The target is a bacterial four helix bundle protein, or possibly one domain of it. Its binding site combines helical surface with the N-terminal segment and nearby loops.

Target sequence: MAKIERFEDLEVWQTSMKLCADIYKITNSELFSKDFGLKDQIRRSAVSVPSNISEGYERDSKRQFMYFLVIAKGSCGELRTQLKIARELNYIEEFVFSEINNQCVSTSKQLKGFINYLSTYKDKK

The binder is a nanobody (VHH), starting from: QLQLVESGGGLVQAGGSMRLSCAASRNSKVVGMGWHRQAPGKQRELVAKWQLKEIDYADSVKGRFTISRDNTKNTVYLQMNSLKVEDTAVYYCAALDGSDGEEYWGQGTQVTVSS

The predicted pose of the binder on its target:
């Protein structure tokens, strides 16, 4: 079992940090880098994911952690939308889009699993 | 694909004790484990679980049940003391896999407390 003593130990945080780095890399590409507006927006959304995870963790409250995990999941949705816009504008190739979109989906699933796990109980009906 | 294997269930007299074990097939990616139970005709309910640094116990078992773990064996235990007939249920181990965000469940082990 994983020993969780700090937010860096959370796999979802590690995954979101890699996602953030990948977003910075693709936004430096020839076409993408020229769209300053979308570049700034997508980078802010990407950074917001791990930032909210760590802030929630540091609040030392189950309720606060869940609250910030929900915000992080919302930022992940914003990021996915901005990535799809970049694909529609041909700023990134389909293969690159697919890989990073899958990372966004995976991060979102990790966040949902954590939110559900932190609930006192989960209503089945 | 995380696999969970429960053991230790069976028949015990009221007032007795029993220890359940749950072994994970692996690994360091499991971020939490816990126990649930389902009595005949009732909804499945939480018994005890790790929540990062804390342990949540159902009110009905506080002071009688203790969850513990052995990280070297990827195993979680449920020590059940002062058992009551009301504790009769199928006990399930559950774990959150941090890598896919999915909750995995064991097959369940029957605990029967006779008066």
């Amino acid at each position: 079992m994983a020993k969780i003593e700090r937010f860096e130990d959370l796999e979802v945080w590690q995954t979101s940090m890699k996602l953030c780095a990948d977003i910075y890399k693709i936004t430096n590409s020839e076409l993408f880098s020229k769209d300053f507006g979308l570049k700034d927006q997508i980078r802010r959304s990407a950074v917001s994911v791990p930032s909210n995870i760590s802030e929630g963790y540091e609040r030392d409250s189950k309720r606060q952690f869940m609250y910030f995990l929900v915000i992080a999941k919302g930022s992940c949705g914003e990021l996915r939308t901005q990535l799809k816009i970049a694909r529609e504008l041909n700023y990134i190739e389909e293969f690159v889009f697919s890989e990073i979109n899958n990372q966004c989906v995976s991060t979102s699933k990790q966040l949902k699993g954590f939110i559900n796990y932190l609930s006192t109980y989960k209503d089945k009906k | 694909q995380l696999q969970l294997v429960e053991s230790g269930g069976g028949l015990v007299q009221a007032g007795g004790s029993m220890r359940l074990s749950c072994a994970a097939s692996r690994n360091s990616k499991v971020v939490g484990m816990g126990w649930h139970r389902q009595a005949p005709g009732k909804q499945r309910e939480l018994v005890a679980k790790w929540q990062l640094k804390e342990i949540d116990y159902a009110d009905s078992v506080k002071g009688r049940f203790t969850i513990s773990r052995d990280n070297t064996k990827n195993t979680v235990y449920l020590q059940m003391n002062s058992l009551k007939v009301e504790d009769t249920a199928v006990y399930y181990c559950a774990a959150l896999d941090g890598s896919d965000g999915e909750e995995y469940w064991g097959q369940g082990t029957q605990v029967t407390v006779s008066s």

Residues are numbered sequentially along each chain, without an antibody numbering scheme. All structures are models, and binding effects are predicted from them rather than measured. Each step makes one substitution in the baseline, the best design so far.

## Step 1: G101->H

Binder G101, in CDR3, lightly brushes target K109, Q110 and G113. What does G101->H do?

Result: Computed binding goes down sharply, and the complex cannot be modelled with confidence. There may be too little room for a ring beside the target helix. The starting design remains the baseline.

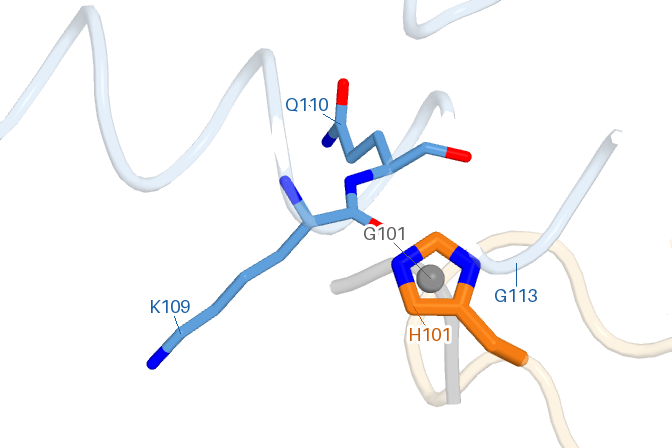
G101->H beside target K109, Q110 and G113, with the old side chain gray, the new one orange and target residues blue. Dashes in these pictures mark polar contacts in a single prediction; the description keeps to bonds found in a majority of the models.

## Step 2: Q51->G

In CDR2, binder Q51 hydrogen-bonds to target K62. How does Q51->G fare?

Result: The substitution is predicted to boost binding and joins the baseline. G51 only grazes target Y117, while binder K49 gains packing against target T120. Glycine's flexibility may let the loop settle more comfortably, outweighing the lost hydrogen bond.

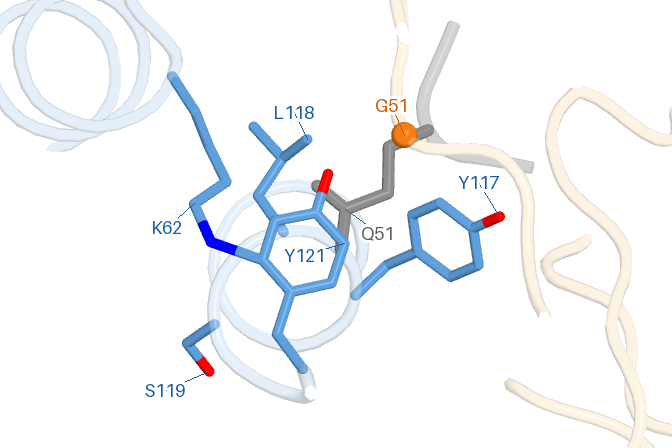
Q51->G with target K62, Y117, L118 and S119.

## Step 3: G32->E

Binder G32, in CDR1, makes marginal contact with target Y117. What follows from G32->E?

Result: The predicted loss is large, with no reliable placement of the binder. Glutamate probably forces bulk and charge into a tight space. G32 stays.

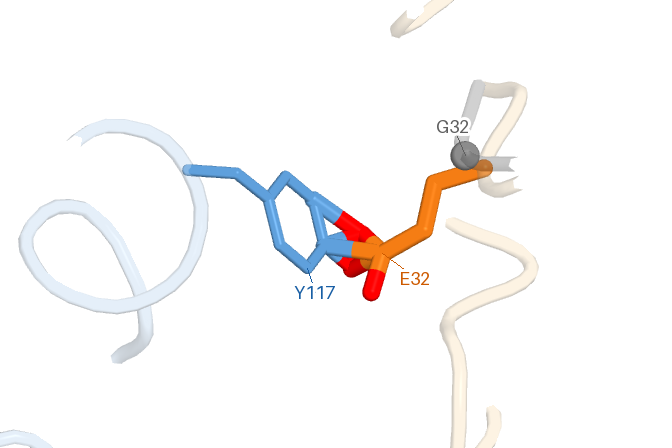
G32->E next to target Y117.

## Step 4: K53->F

Binder K53, in CDR2, lies against target Y57 and hydrogen-bonds to its backbone. How does K53->F compare?

Result: Computed binding goes up, and F53 is carried forward. The ring contacts target Y57, D60, S61, K62 and F65, a partly aromatic patch that likely suits a broad nonpolar side chain. Elsewhere, binder E54 gains a salt bridge to target K62 and binder V31 meets target F114, while binder K49 and L52 lose their packing with target T120 and Y57, respectively.

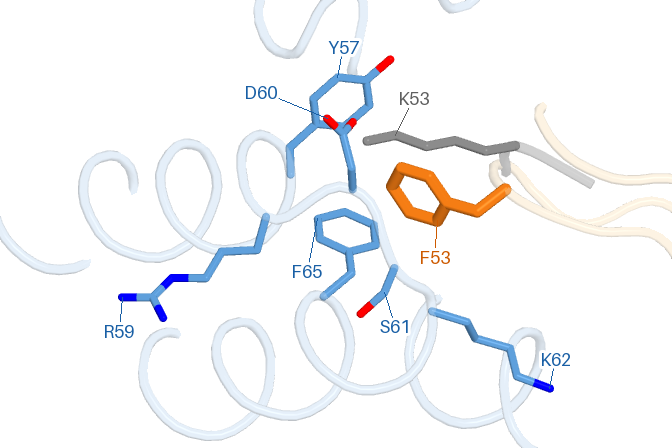
K53->F among target Y57, D60, S61, K62 and F65.

## Step 5: G101->D

Binder G101 sits just within reach of target K109, Q110 and G113. What happens when G101->D puts an acid near that lysine?

Result: The variant is a far poorer predicted binder and has no convincing bound arrangement. Since histidine behaved similarly, limited space or a need for glycine's backbone freedom seems likely. The baseline keeps G101.

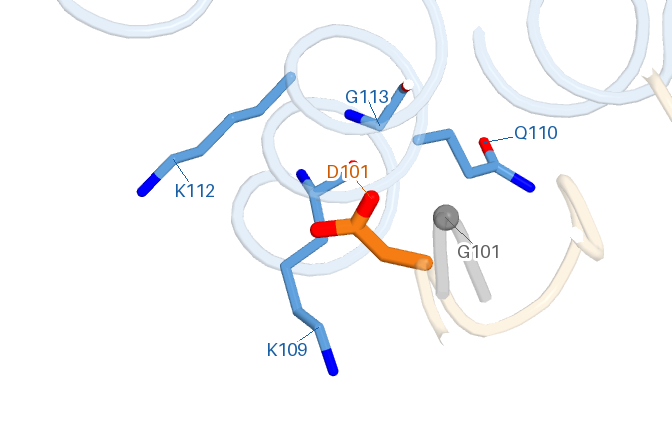
G101->D laid onto the earlier design's pose, with target K109, Q110, K112 and G113.

## Step 6: F53->M

Binder F53 spans target Y57, D60, S61, K62 and F65. What is the effect of F53->M, which trades the ring for a flexible chain?

Result: This is predicted to diminish binding, so F53 stays. Methionine keeps those contacts except D60, and binder K29 gains packing and a salt bridge with target E11. A flat, rigid ring probably fills the patch better.

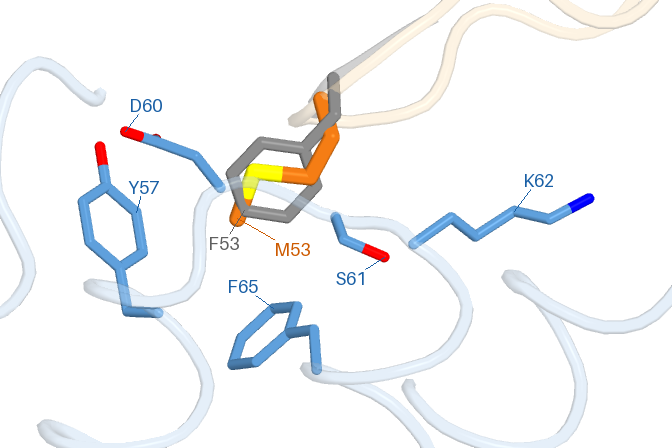
F53->M with target Y57, D60, S61, K62 and F65.

## Step 7: V31->E

Binder V31, in CDR1, rests on target F114. How does the charged replacement V31->E fare?

Result: The predicted gain is large, and E31 enters the baseline. It packs against target I4, L10, E11 and F114 and hydrogen-bonds to the E11 backbone. Binder K29 also gains packing with target E11, and binder L52 with target Y57. Glutamate's nonpolar stem and hydrogen-bonding tip appear to fit well enough to offset the nearby negative charge of E11.

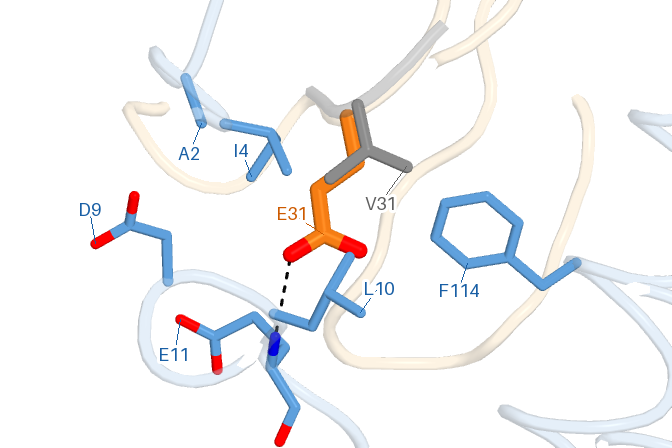
V31->E among target I4, L10, E11 and F114.

## Step 8: G32->F

Binder G32 now skims target M1 and Y117. What does an aromatic side chain, G32->F, do here?

Result: Computed binding goes down steeply, and glycine is retained. F32 reaches target F114 and Y117, but binder V30 loses its packing with target M1, as does binder E31 with target L10 and E11. The ring seems to displace its neighbours, consistent with the crowding inferred for glutamate.

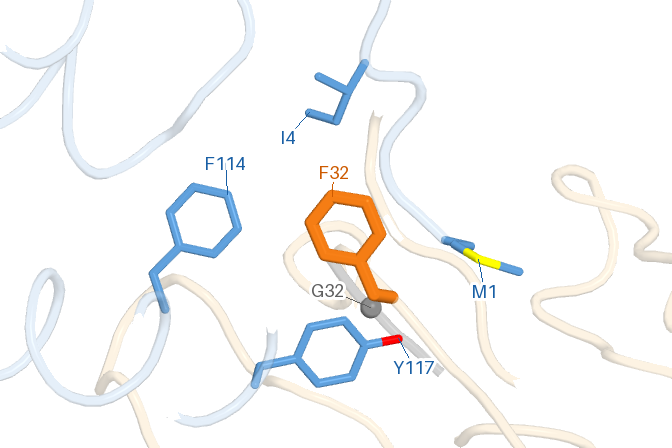
G32->F with target M1, I4, F114 and Y117.

## Step 9: E31->L

Binder E31 contacts target I4, L10, E11 and F114, bonding to the E11 backbone close to a like charge. What comes of removing its charge with E31->L?

Result: Leucine makes a much poorer predicted binder, so E31 stays. L31 touches only target I4 and F114, and binder L52 loses target Y57. The missing hydrogen bond and packing probably cost more than any relief from repulsion returns.

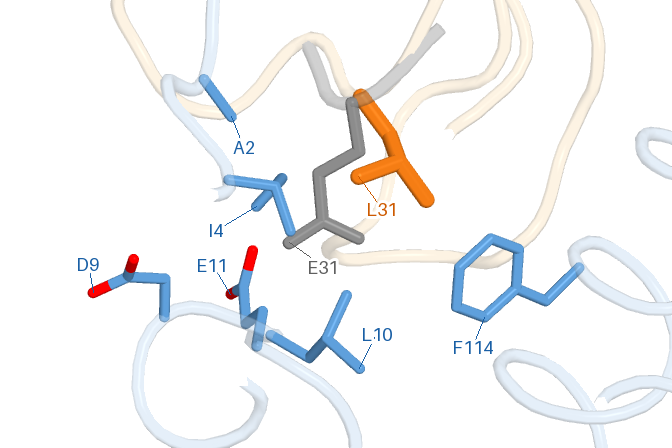
E31->L beside target I4, L10, E11 and F114.

## Step 10: M33->R

In CDR1, binder M33 lies against target M1, and its backbone hydrogen-bonds to target Y117. How does M33->R compare?

Result: It is predicted to diminish binding greatly, and the modelled complex is too uncertain to interpret. A long, charged side chain may be hard to bury beside the target's methionine. M33 is kept.

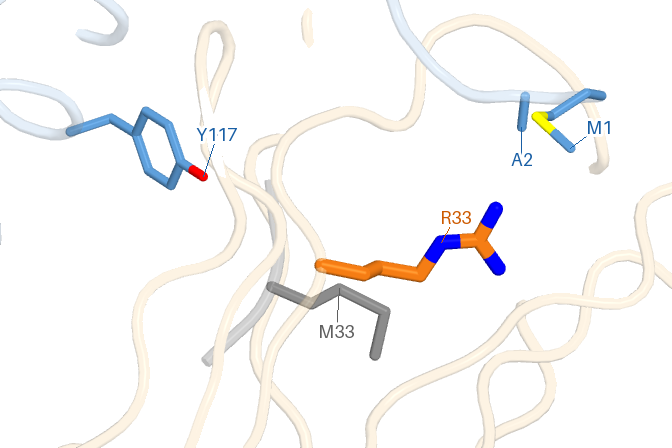
M33->R near target M1, A2 and Y117.

## Step 11: L96->S

Binder L96, in CDR3, covers target G113, F114 and Y117. What happens with L96->S?

Result: A large predicted loss follows, without a dependable binding geometry. Small, polar serine presumably leaves this hydrophobic helix surface uncovered. The baseline is unchanged.

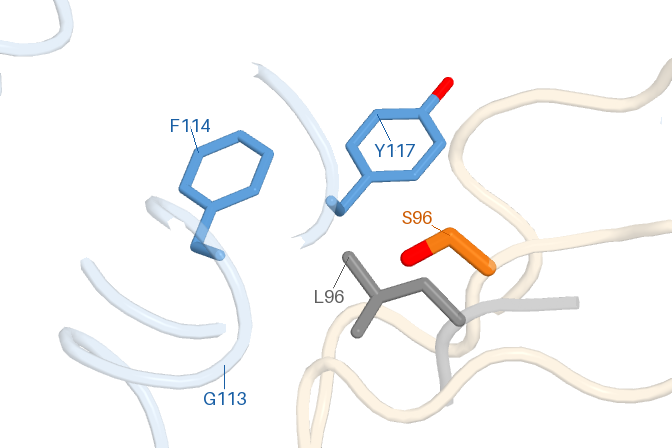
L96->S against target G113, F114 and Y117.

## Step 12: E31->P

Binder E31 links target I4, L10 and F114 with E11 and its backbone. What does the rigid replacement E31->P do?

Result: Computed binding goes far down, and E31 remains. Proline contacts only target F114. Binder A24, S28 and K29 make new contacts with the target's N-terminus, but binder V30 loses its backbone hydrogen bond to target A2, and binder K29 and W50 lose packing with target E11 and M1. Proline likely reshapes CDR1 as well as lacking glutamate's reach.

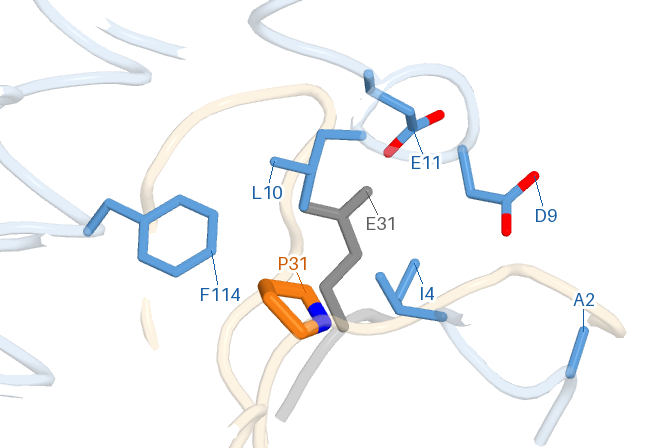
E31->P with target A2, I4, L10, E11 and F114.

## Step 13: D56->F

Binder D56, in CDR2, forms a salt bridge with target K62. How does D56->F fare?

Result: Predicted binding is about the same, and the baseline keeps D56. F56 packs against target Y121, while binder K49 exchanges its hydrogen bond to the target S119 backbone for contacts with T120 and Y121. These gains may roughly balance the losses.

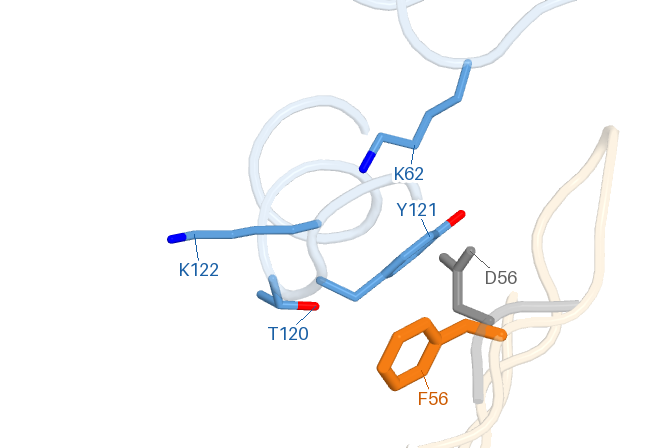
D56->F near target K62, T120 and Y121.

## Step 14: L96->D

Binder L96 sits over target G113, F114 and Y117. What follows from L96->D, similar in shape but charged?

Result: This variant is a far poorer predicted binder, with no trustworthy docked position. Burying a carboxylate against aromatic rings is probably costly, which agrees with the outcome for polar serine. L96 stays.

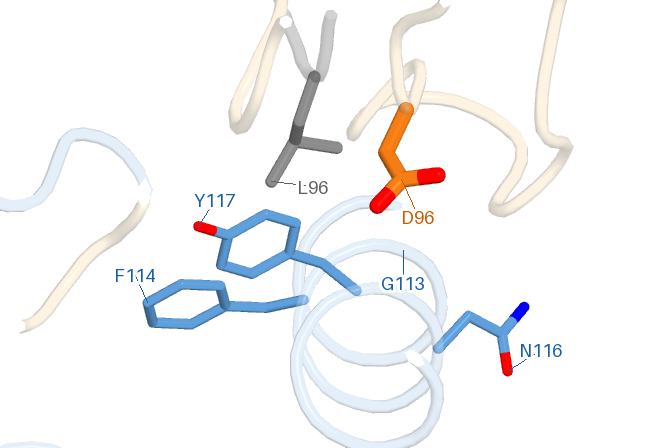
L96->D with target G113, F114, N116 and Y117.

## Step 15: L96->F

Binder L96 meets target G113, F114 and Y117 with an aliphatic side chain. What does the larger, aromatic L96->F do?

Result: Computed binding is essentially unchanged, so leucine is retained. F96 covers the same residues, binder S99 gains contact with target E11, and binder E31 loses target F114. Nonpolar bulk seems to matter more here than exact shape.

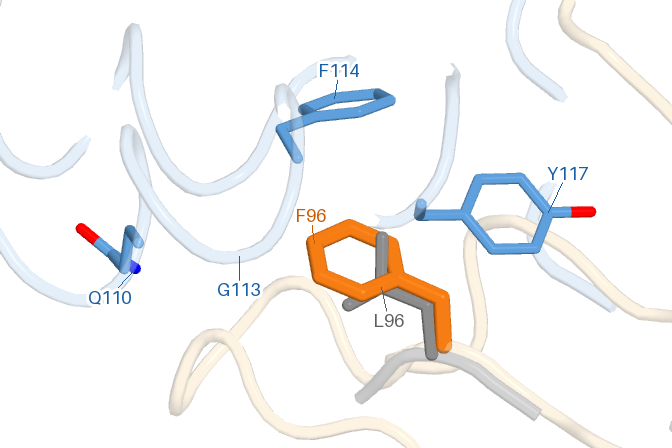
L96->F beside target Q110, G113, F114 and Y117.

## Step 16: E31->Y

Binder E31 nestles among target I4, L10, E11 and F114 and hydrogen-bonds to the E11 backbone. How does E31->Y compare?

Result: The predicted loss is large, and E31 is kept. Tyrosine still bonds to that backbone and contacts target A2, I4 and F114, but gives up packing with L10 and E11. Binder M33 and N74 lose hydrogen bonds to target Y117 and M1, although binder L52 and V76 pick up contacts with those residues. The bond to E11 is apparently insufficient without glutamate's fit.

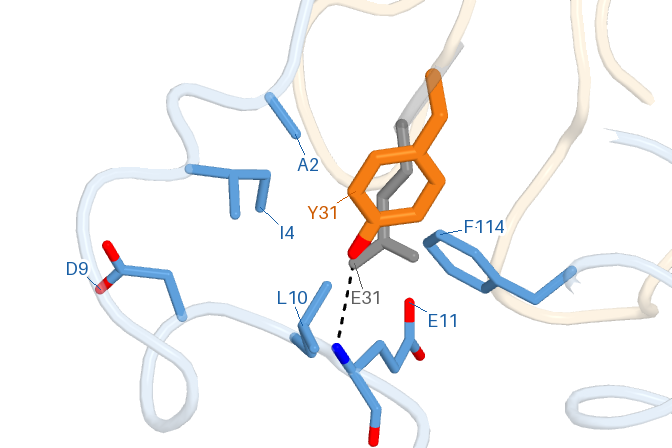
E31->Y among target A2, I4, L10, E11 and F114.

## What this target wants

The best design carries V31->E, Q51->G and K53->F, and is a far better predicted binder than the start, with a confidently modelled interface.

Final sequence: QLQLVESGGGLVQAGGSMRLSCAASRNSKVEGMGWHRQAPGKQRELVAKWGLFEIDYADSVKGRFTISRDNTKNTVYLQMNSLKVEDTAVYYCAALDGSDGEEYWGQGTQVTVSS

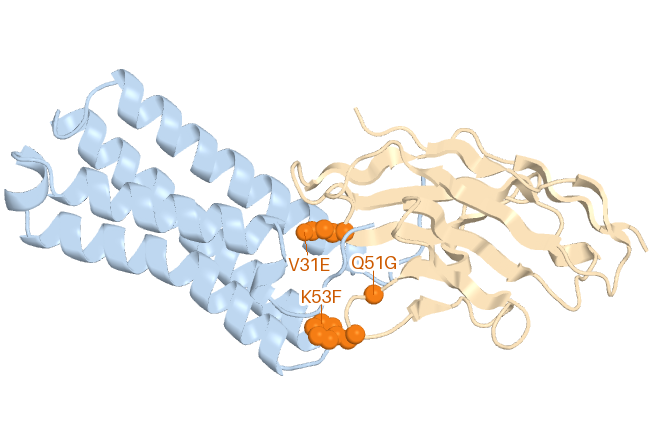
The whole final complex, with the target pale blue, the binder pale orange and side chains that differ from the start as orange spheres.

The predictions favor glutamate at binder position 31, where it combines packing on target I4, L10, E11 and F114 with a hydrogen bond to the E11 backbone. Valine, leucine, proline and tyrosine all fall well short. In CDR2, they favor glycine over glutamine at 51, and phenylalanine over lysine or methionine at 53, facing target Y57 and F65. Binder position 96 calls for a sizeable hydrophobic residue, leucine or phenylalanine, over target G113, F114 and Y117. Binder position 56 is more permissive, accepting aspartate or phenylalanine.

The predictions argue against adding side chains at binder G32 and G101, replacing binder M33 with arginine beside target M1, or placing a small polar or acidic residue at binder position 96.